# Fitting a nanobody to dimethylarginine dimethylaminohydrolase

A surface made of helices and loops offers a binder exposed backbone groups interspersed with hydrophobic and charged side chains. The chemical problem is to cover the hydrophobic patches while meeting the polar groups at the distances and angles that hydrogen bonds require. Here the surface belonged to N(G),N(G)-dimethylarginine dimethylaminohydrolase from Chloroflexota, and the binder was a 122-residue nanobody. Every structure and outcome was computed, and none was confirmed by experiment.

Target sequence: MTFSQALLRRPAATMVAGITTAALGLPDYQLALAQHHQYDLALQAAGLTTTVLEALPDFPDSVFVEDCAVLAGSLAVLTRPGAGSRRGEELAIRAALEGIFSQVLQIEAPATLDGGDICQIDDHFLLGVSARTDRAGAEALAALLTEKGFSSEPVDITSWSGILHLKSAINYLGDGMLLVDERLARHPAIARYECILVPQQEAYAANSLRVNDRVLVPAGFSLTQKKISQAGLRTVSLNMSEFQKLDGGLSCLSLRW

Starting nanobody: EVQLVESGGGVVQPGGSLRLSCAASGFTFSSYNLYWYRQAAGIERELIASIKRDGIAQYVDSVKGRFTISRDNSENTMYLQMNSLRAEDTGLYYCAAAPRNDDWDGPVKFYWGQGTLVTVSS

Residues are numbered sequentially along each chain, without an antibody numbering scheme. At the start, the binder's CDR3 loop ran along target Ala17 to Ile19, Asp58 to Pro60, Gly84, Ser85 and Arg87. Its framework and other loops covered target Ala13, Val16, Leu26 and Tyr29.

## Ser50Asp

Ser50Asp was predicted to make the binder a far looser partner. The CDR2 serine had only grazed target Leu26, and with aspartate the binder could not be placed reliably. A carboxylate may have been poorly tolerated near the hydrophobic target residues Val16 and Leu26. Serine was kept.

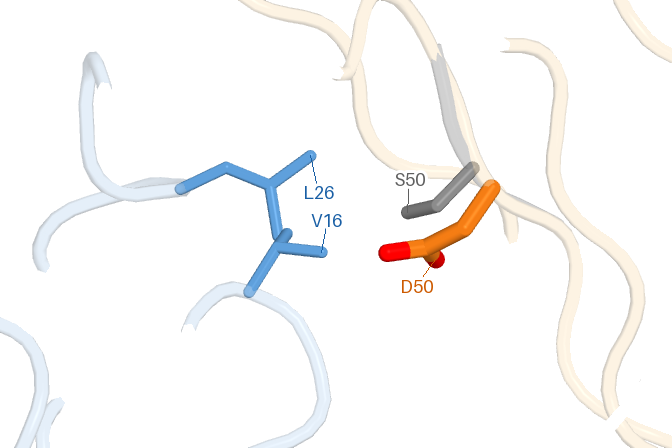
Ser50Asp with target Val16 and Leu26, showing the old side chain in gray, the new one in orange and target residues in blue. Dashes in these pictures mark polar contacts in a single prediction; the text follows the consensus of the predictions, so the two can differ.

## Tyr35Gly/Asp105Ala/Gly106Pro

Tyr35Gly/Asp105Ala/Gly106Pro greatly weakened predicted binding. Tyr35 had rested against target Val16, Asp105 had formed a salt bridge with target Arg87, and Gly106 had shared a backbone hydrogen bond with target Gly84. No dependable complex emerged, and the loss could not be assigned to any single change. All three were discarded.

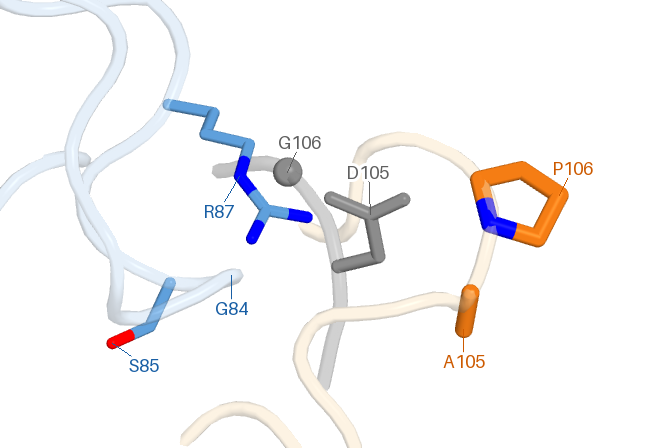
Asp105Ala/Gly106Pro laid onto the earlier design's pose, with target Gly84, Ser85 and Arg87.

## Pro107Arg

With Pro107Arg installed, the modelled binder was far inferior. Proline had lain against target Asp58 and Phe59, whereas the arginine design had no well-defined binding position. The nearby acid might seem to invite a positive charge, but proline's compact ring and restrained backbone probably mattered more. Proline stayed.

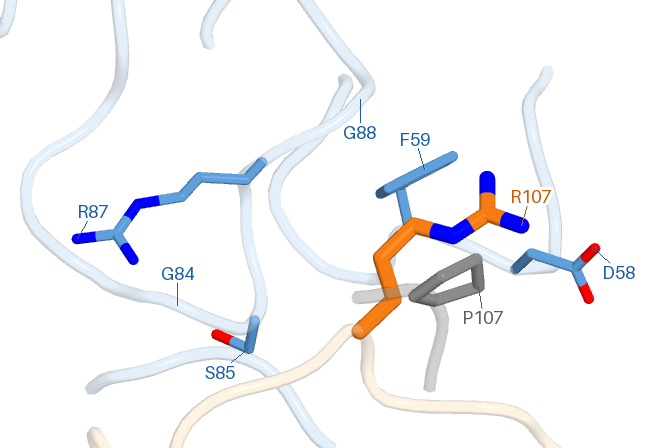
Pro107Arg with target Asp58, Phe59, Gly84, Ser85 and Arg87.

## Ser50Arg

Engineering in Ser50Arg gave the target a tighter predicted partner. Where serine had scarcely reached target Leu26, arginine lay against target Val16 and hydrogen-bonded to its backbone. Arginine has a long hydrocarbon stem and a tip that donates hydrogen bonds, which plausibly suited a spot that the short, acidic aspartate had not. This became the best design so far.

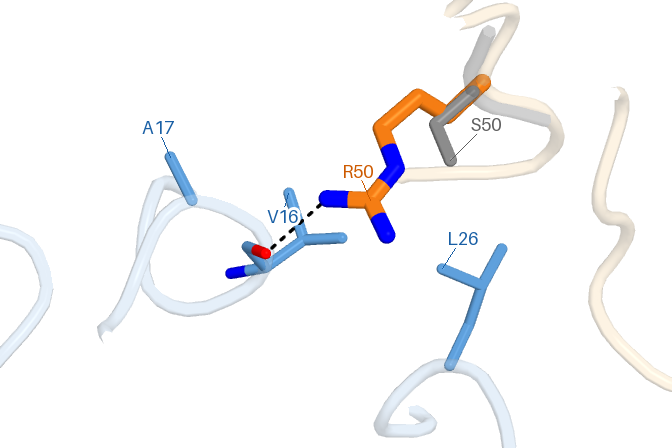
Ser50Arg with target Val16, Ala17 and Leu26.

## Val108Ile

Val108Ile improved computed binding. In the Arg50 design, valine had touched target Pro60 and shared a backbone hydrogen bond with target Asp58. Isoleucine kept both interactions and reached target Ser85, a contact valine had made in the starting design. Its extra carbon apparently improved the fit while preserving the β-branched shape. Ile108 was carried forward with Arg50.

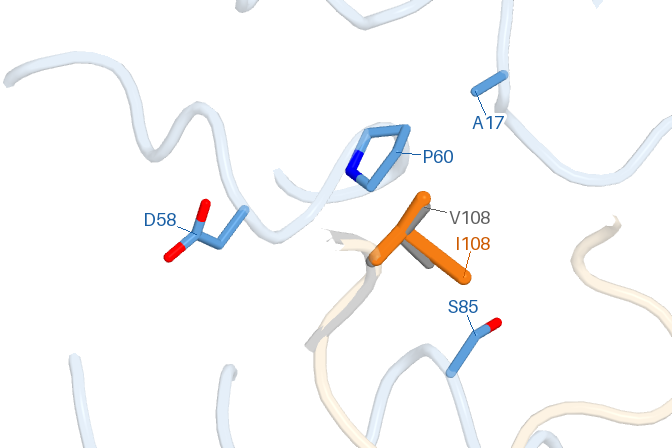
Val108Ile with target Ala17, Asp58, Pro60 and Ser85.

## Ile108His

With Ile108His in place, the binder was predicted to be much poorer. Histidine retained the interactions with target Asp58 and Pro60 but lost Ser85. Elsewhere, binder Glu44 left target Tyr29, and binder Glu46 moved away from the like-charged target Asp28, suggesting that the polar ring shifted the whole nanobody. Isoleucine was retained.

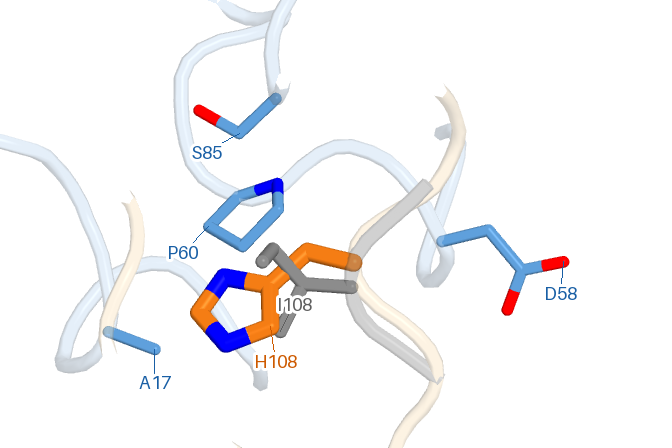
Ile108His with target Ala17, Asp58, Pro60 and Ser85.

## Gly106Gln

Introducing Gly106Gln yielded a looser partner in the prediction. Glycine's backbone hydrogen bond to target Gly84 disappeared, and glutamine only brushed target Gly84 and Ser85. Glycine allows close approaches and unusual backbone angles, either of which this bond may have required. The change was dropped.

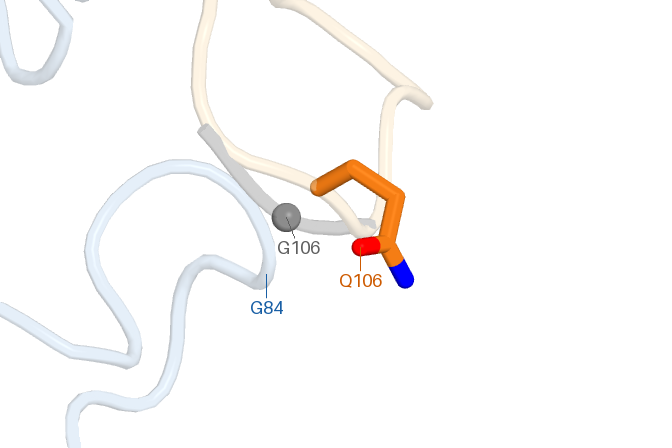
Gly106Gln with target Gly84.

## Pro107Leu

Pro107Leu sharply weakened modelled binding. Leucine still met target Phe59 but no longer Asp58. Binder Asn101 also lost contact with target Ile19, and the backbone bonds from binder Trp104 and Gly106 to target Ser85 and Gly84 vanished. Together with the arginine result, this suggested that proline organized the surrounding loop, and it remained in place.

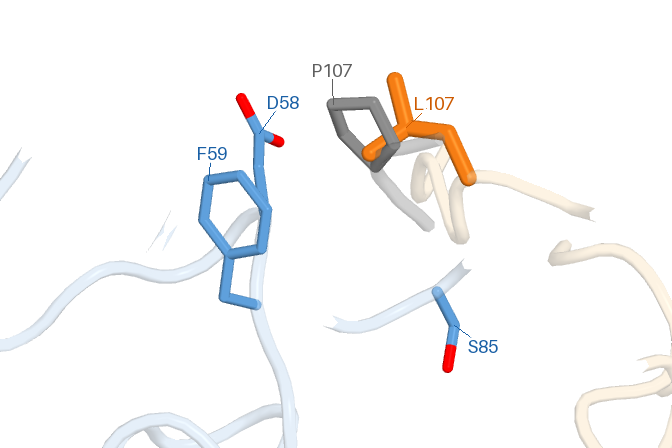
Pro107Leu with target Asp58, Phe59 and Ser85.

## Arg50Ser/Ile108Leu/Phe110Tyr

With Arg50Ser/Ile108Leu/Phe110Tyr installed, the binder was computed to be far inferior to the best design so far. Arg50 had engaged target Val16, Ile108 had met target Asp58, Pro60 and Ser85, and Phe110 had covered target Thr14 and Ala17. The new complex was too uncertain to interpret. Losing arginine probably contributed, but the individual effects were not separated, and none of the changes was kept.

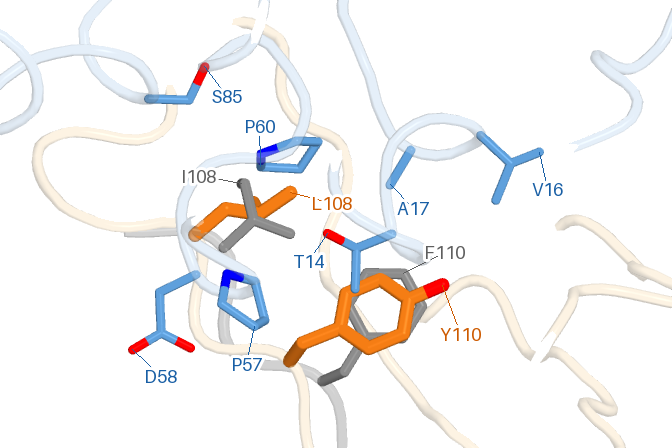
Ile108Leu/Phe110Tyr with target Thr14, Ala17, Asp58, Pro60 and Ser85.

## Phe110Trp

Phe110Trp made the nanobody a looser predicted partner. Tryptophan covered target Thr14 and Ala17 as phenylalanine had, but binder Asn101 lost its hydrogen bond to the backbone of target Gly18. The larger ring may have displaced another part of CDR3 without gaining a new partner. Phenylalanine stayed.

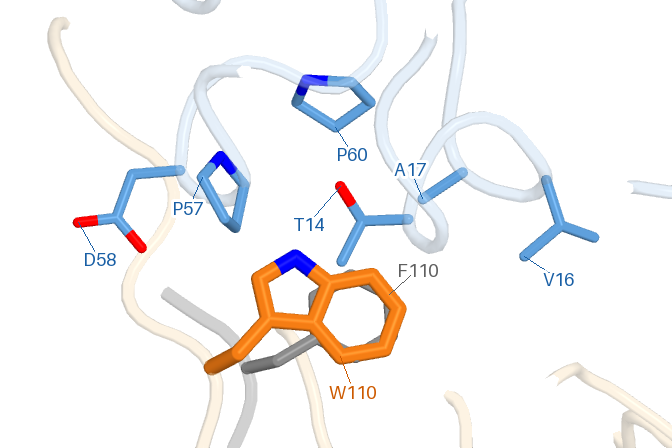
Phe110Trp with target Thr14, Val16, Ala17, Pro57, Asp58 and Pro60.

## Ile108Phe

Ile108Phe greatly reduced expected binding. Phenylalanine still touched target Pro60 and Ser85, but the backbone bond to target Asp58 was gone. So were the bond from binder Gly106 to target Gly84 and the contact between binder Glu44 and target Tyr29. Reaching Ser85 was therefore not enough, probably because the bulky ring pushed the backbones apart. The change was discarded.

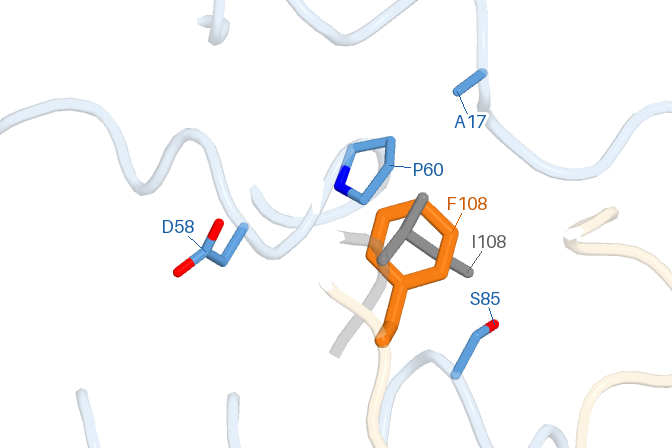
Ile108Phe with target Ala17, Asp58, Pro60 and Ser85.

## Tyr35Ile

Carrying Tyr35Ile, the modelled binder was much worse. The CDR1 tyrosine had leaned on target Val16, and no trustworthy arrangement was found with isoleucine. Hydrophobicity alone seemed unable to replace the reach or flat face of the aromatic side chain. Tyrosine was kept.

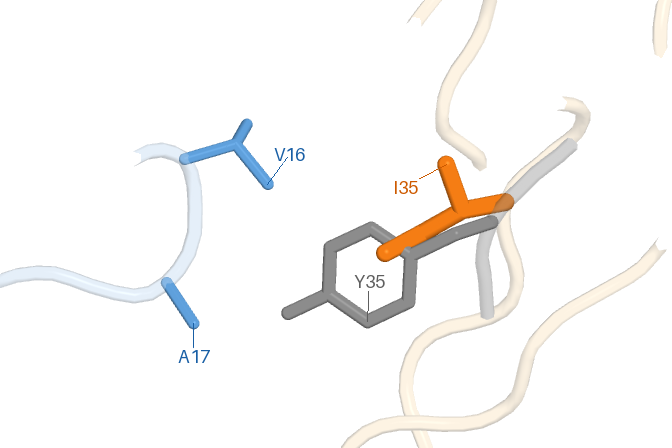
Tyr35Ile with target Val16 and Ala17.

## Ile108Lys

Ile108Lys left the target with a far looser predicted partner. Lysine preserved the interactions with target Asp58 and Pro60 and added a hydrogen bond to the backbone of target Ala17, but it lost target Ser85. The new bond presumably could not repay poorer packing and the cost of partly burying a charge. Isoleucine remained.

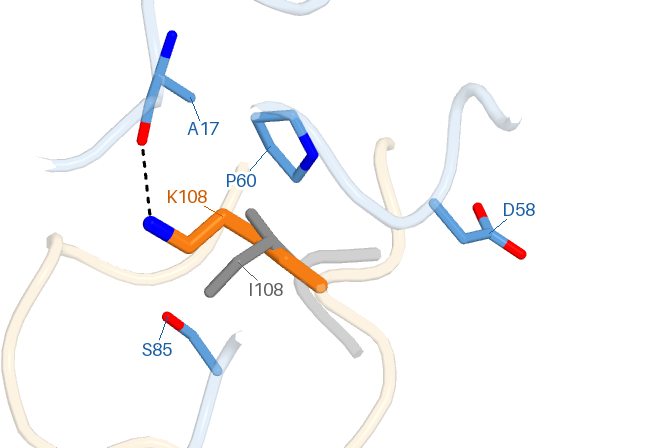
Ile108Lys with target Ala17, Asp58, Pro60 and Ser85.

## Arg100Ile/Asn101His/Trp104His

Arg100Ile/Asn101His/Trp104His improved predicted binding. Neither residue at position 100 touched the target consistently. His101 stayed against target Ile19 but lacked asparagine's hydrogen bonds to the backbone of target Ala17 and Gly18, while His104 preserved the backbone bond to target Ser85. These contacts did not explain the gain, and no single change could be credited. All three entered the best design so far.

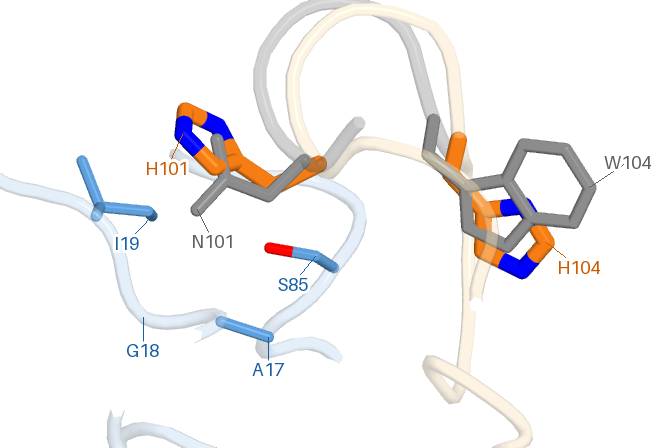
Asn101His/Trp104His with target Ala17, Gly18, Ile19 and Ser85.

## Gly106Met

With Gly106Met installed, the binder was predicted to be far inferior. Like glutamine, methionine lost the backbone bond to target Gly84 and made only glancing contact with target Gly84 and Ser85. A polar and a nonpolar replacement had now broken the same bond, suggesting that having a side chain was itself the difficulty. Glycine was retained.

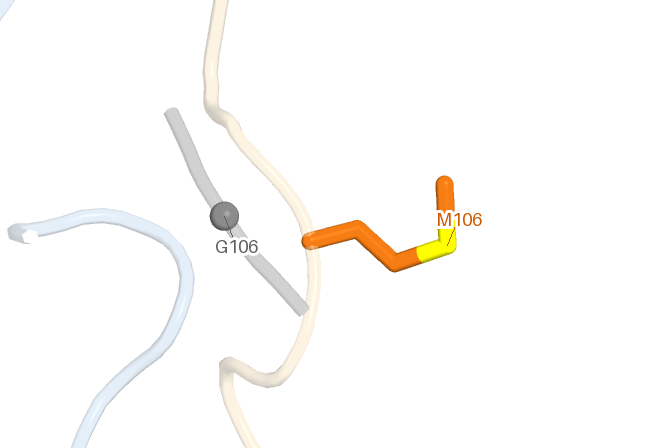
Gly106Met, with the old binder laid onto the new pose.

## Tyr59Phe

Tyr59Phe left the binder an essentially unchanged partner in the prediction. Both rings merely skimmed target Leu26, so the hydroxyl of this CDR2 tyrosine appeared to contribute little. The change was not carried forward.

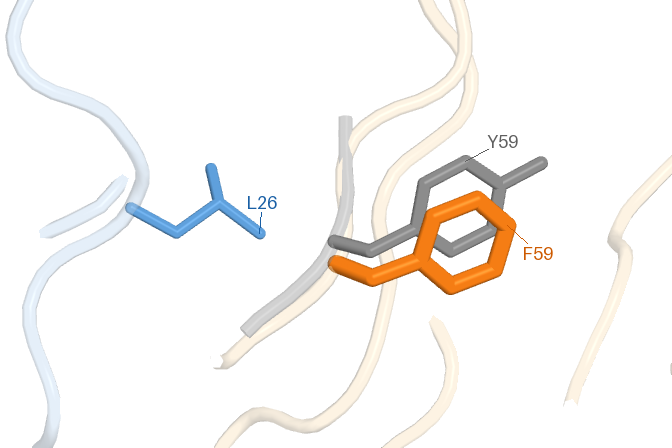
Tyr59Phe with target Leu26.

## Ser50Arg/Arg100Ile/Asn101His/Trp104His/Val108Ile

The best design overall combined these five changes. Its predicted binding was far better than that of the starting nanobody, and its interface was modelled with confidence.

Final nanobody: EVQLVESGGGVVQPGGSLRLSCAASGFTFSSYNLYWYRQAAGIERELIARIKRDGIAQYVDSVKGRFTISRDNSENTMYLQMNSLRAEDTGLYYCAAAPIHDDHDGPIKFYWGQGTLVTVSS

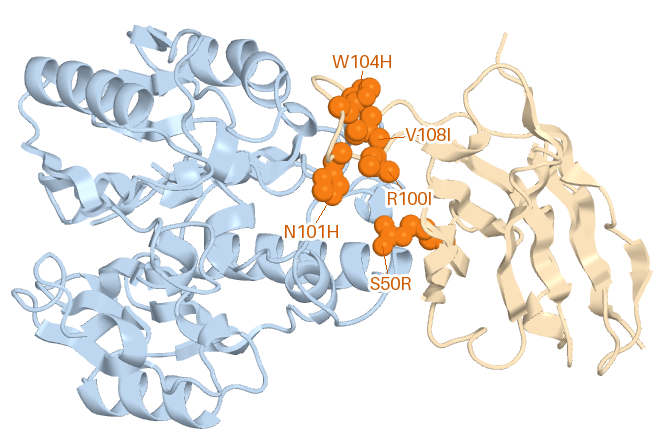
The final complex, with the target in pale blue, the binder in pale orange and side chains that differ from the start as orange spheres.

The predictions favored a CDR3 that met this target backbone to backbone, through binder positions 104, 106 and 108 and target Ser85, Gly84 and Asp58. That arrangement fared best with glycine at 106, proline at 107 and a β-branched aliphatic residue, preferably isoleucine, at 108. Phenylalanine was preferred to tryptophan at 110, and Ile100, His101 and His104 were supported only as a set.

Around target Val16, the predictions favored aromatic tyrosine at binder position 35 and the long hydrogen-bond donor arginine at 50. The salt bridges from binder Glu44 and Asp105 to target Arg10 and Arg87 persisted, as did the framework contacts with target Ala13 and Leu26, although none was tested alone. The binder changes to avoid were an acid at 50, loss of the ring at 35, a side chain at 106, replacement of Pro107, and an aromatic or charged residue at 108.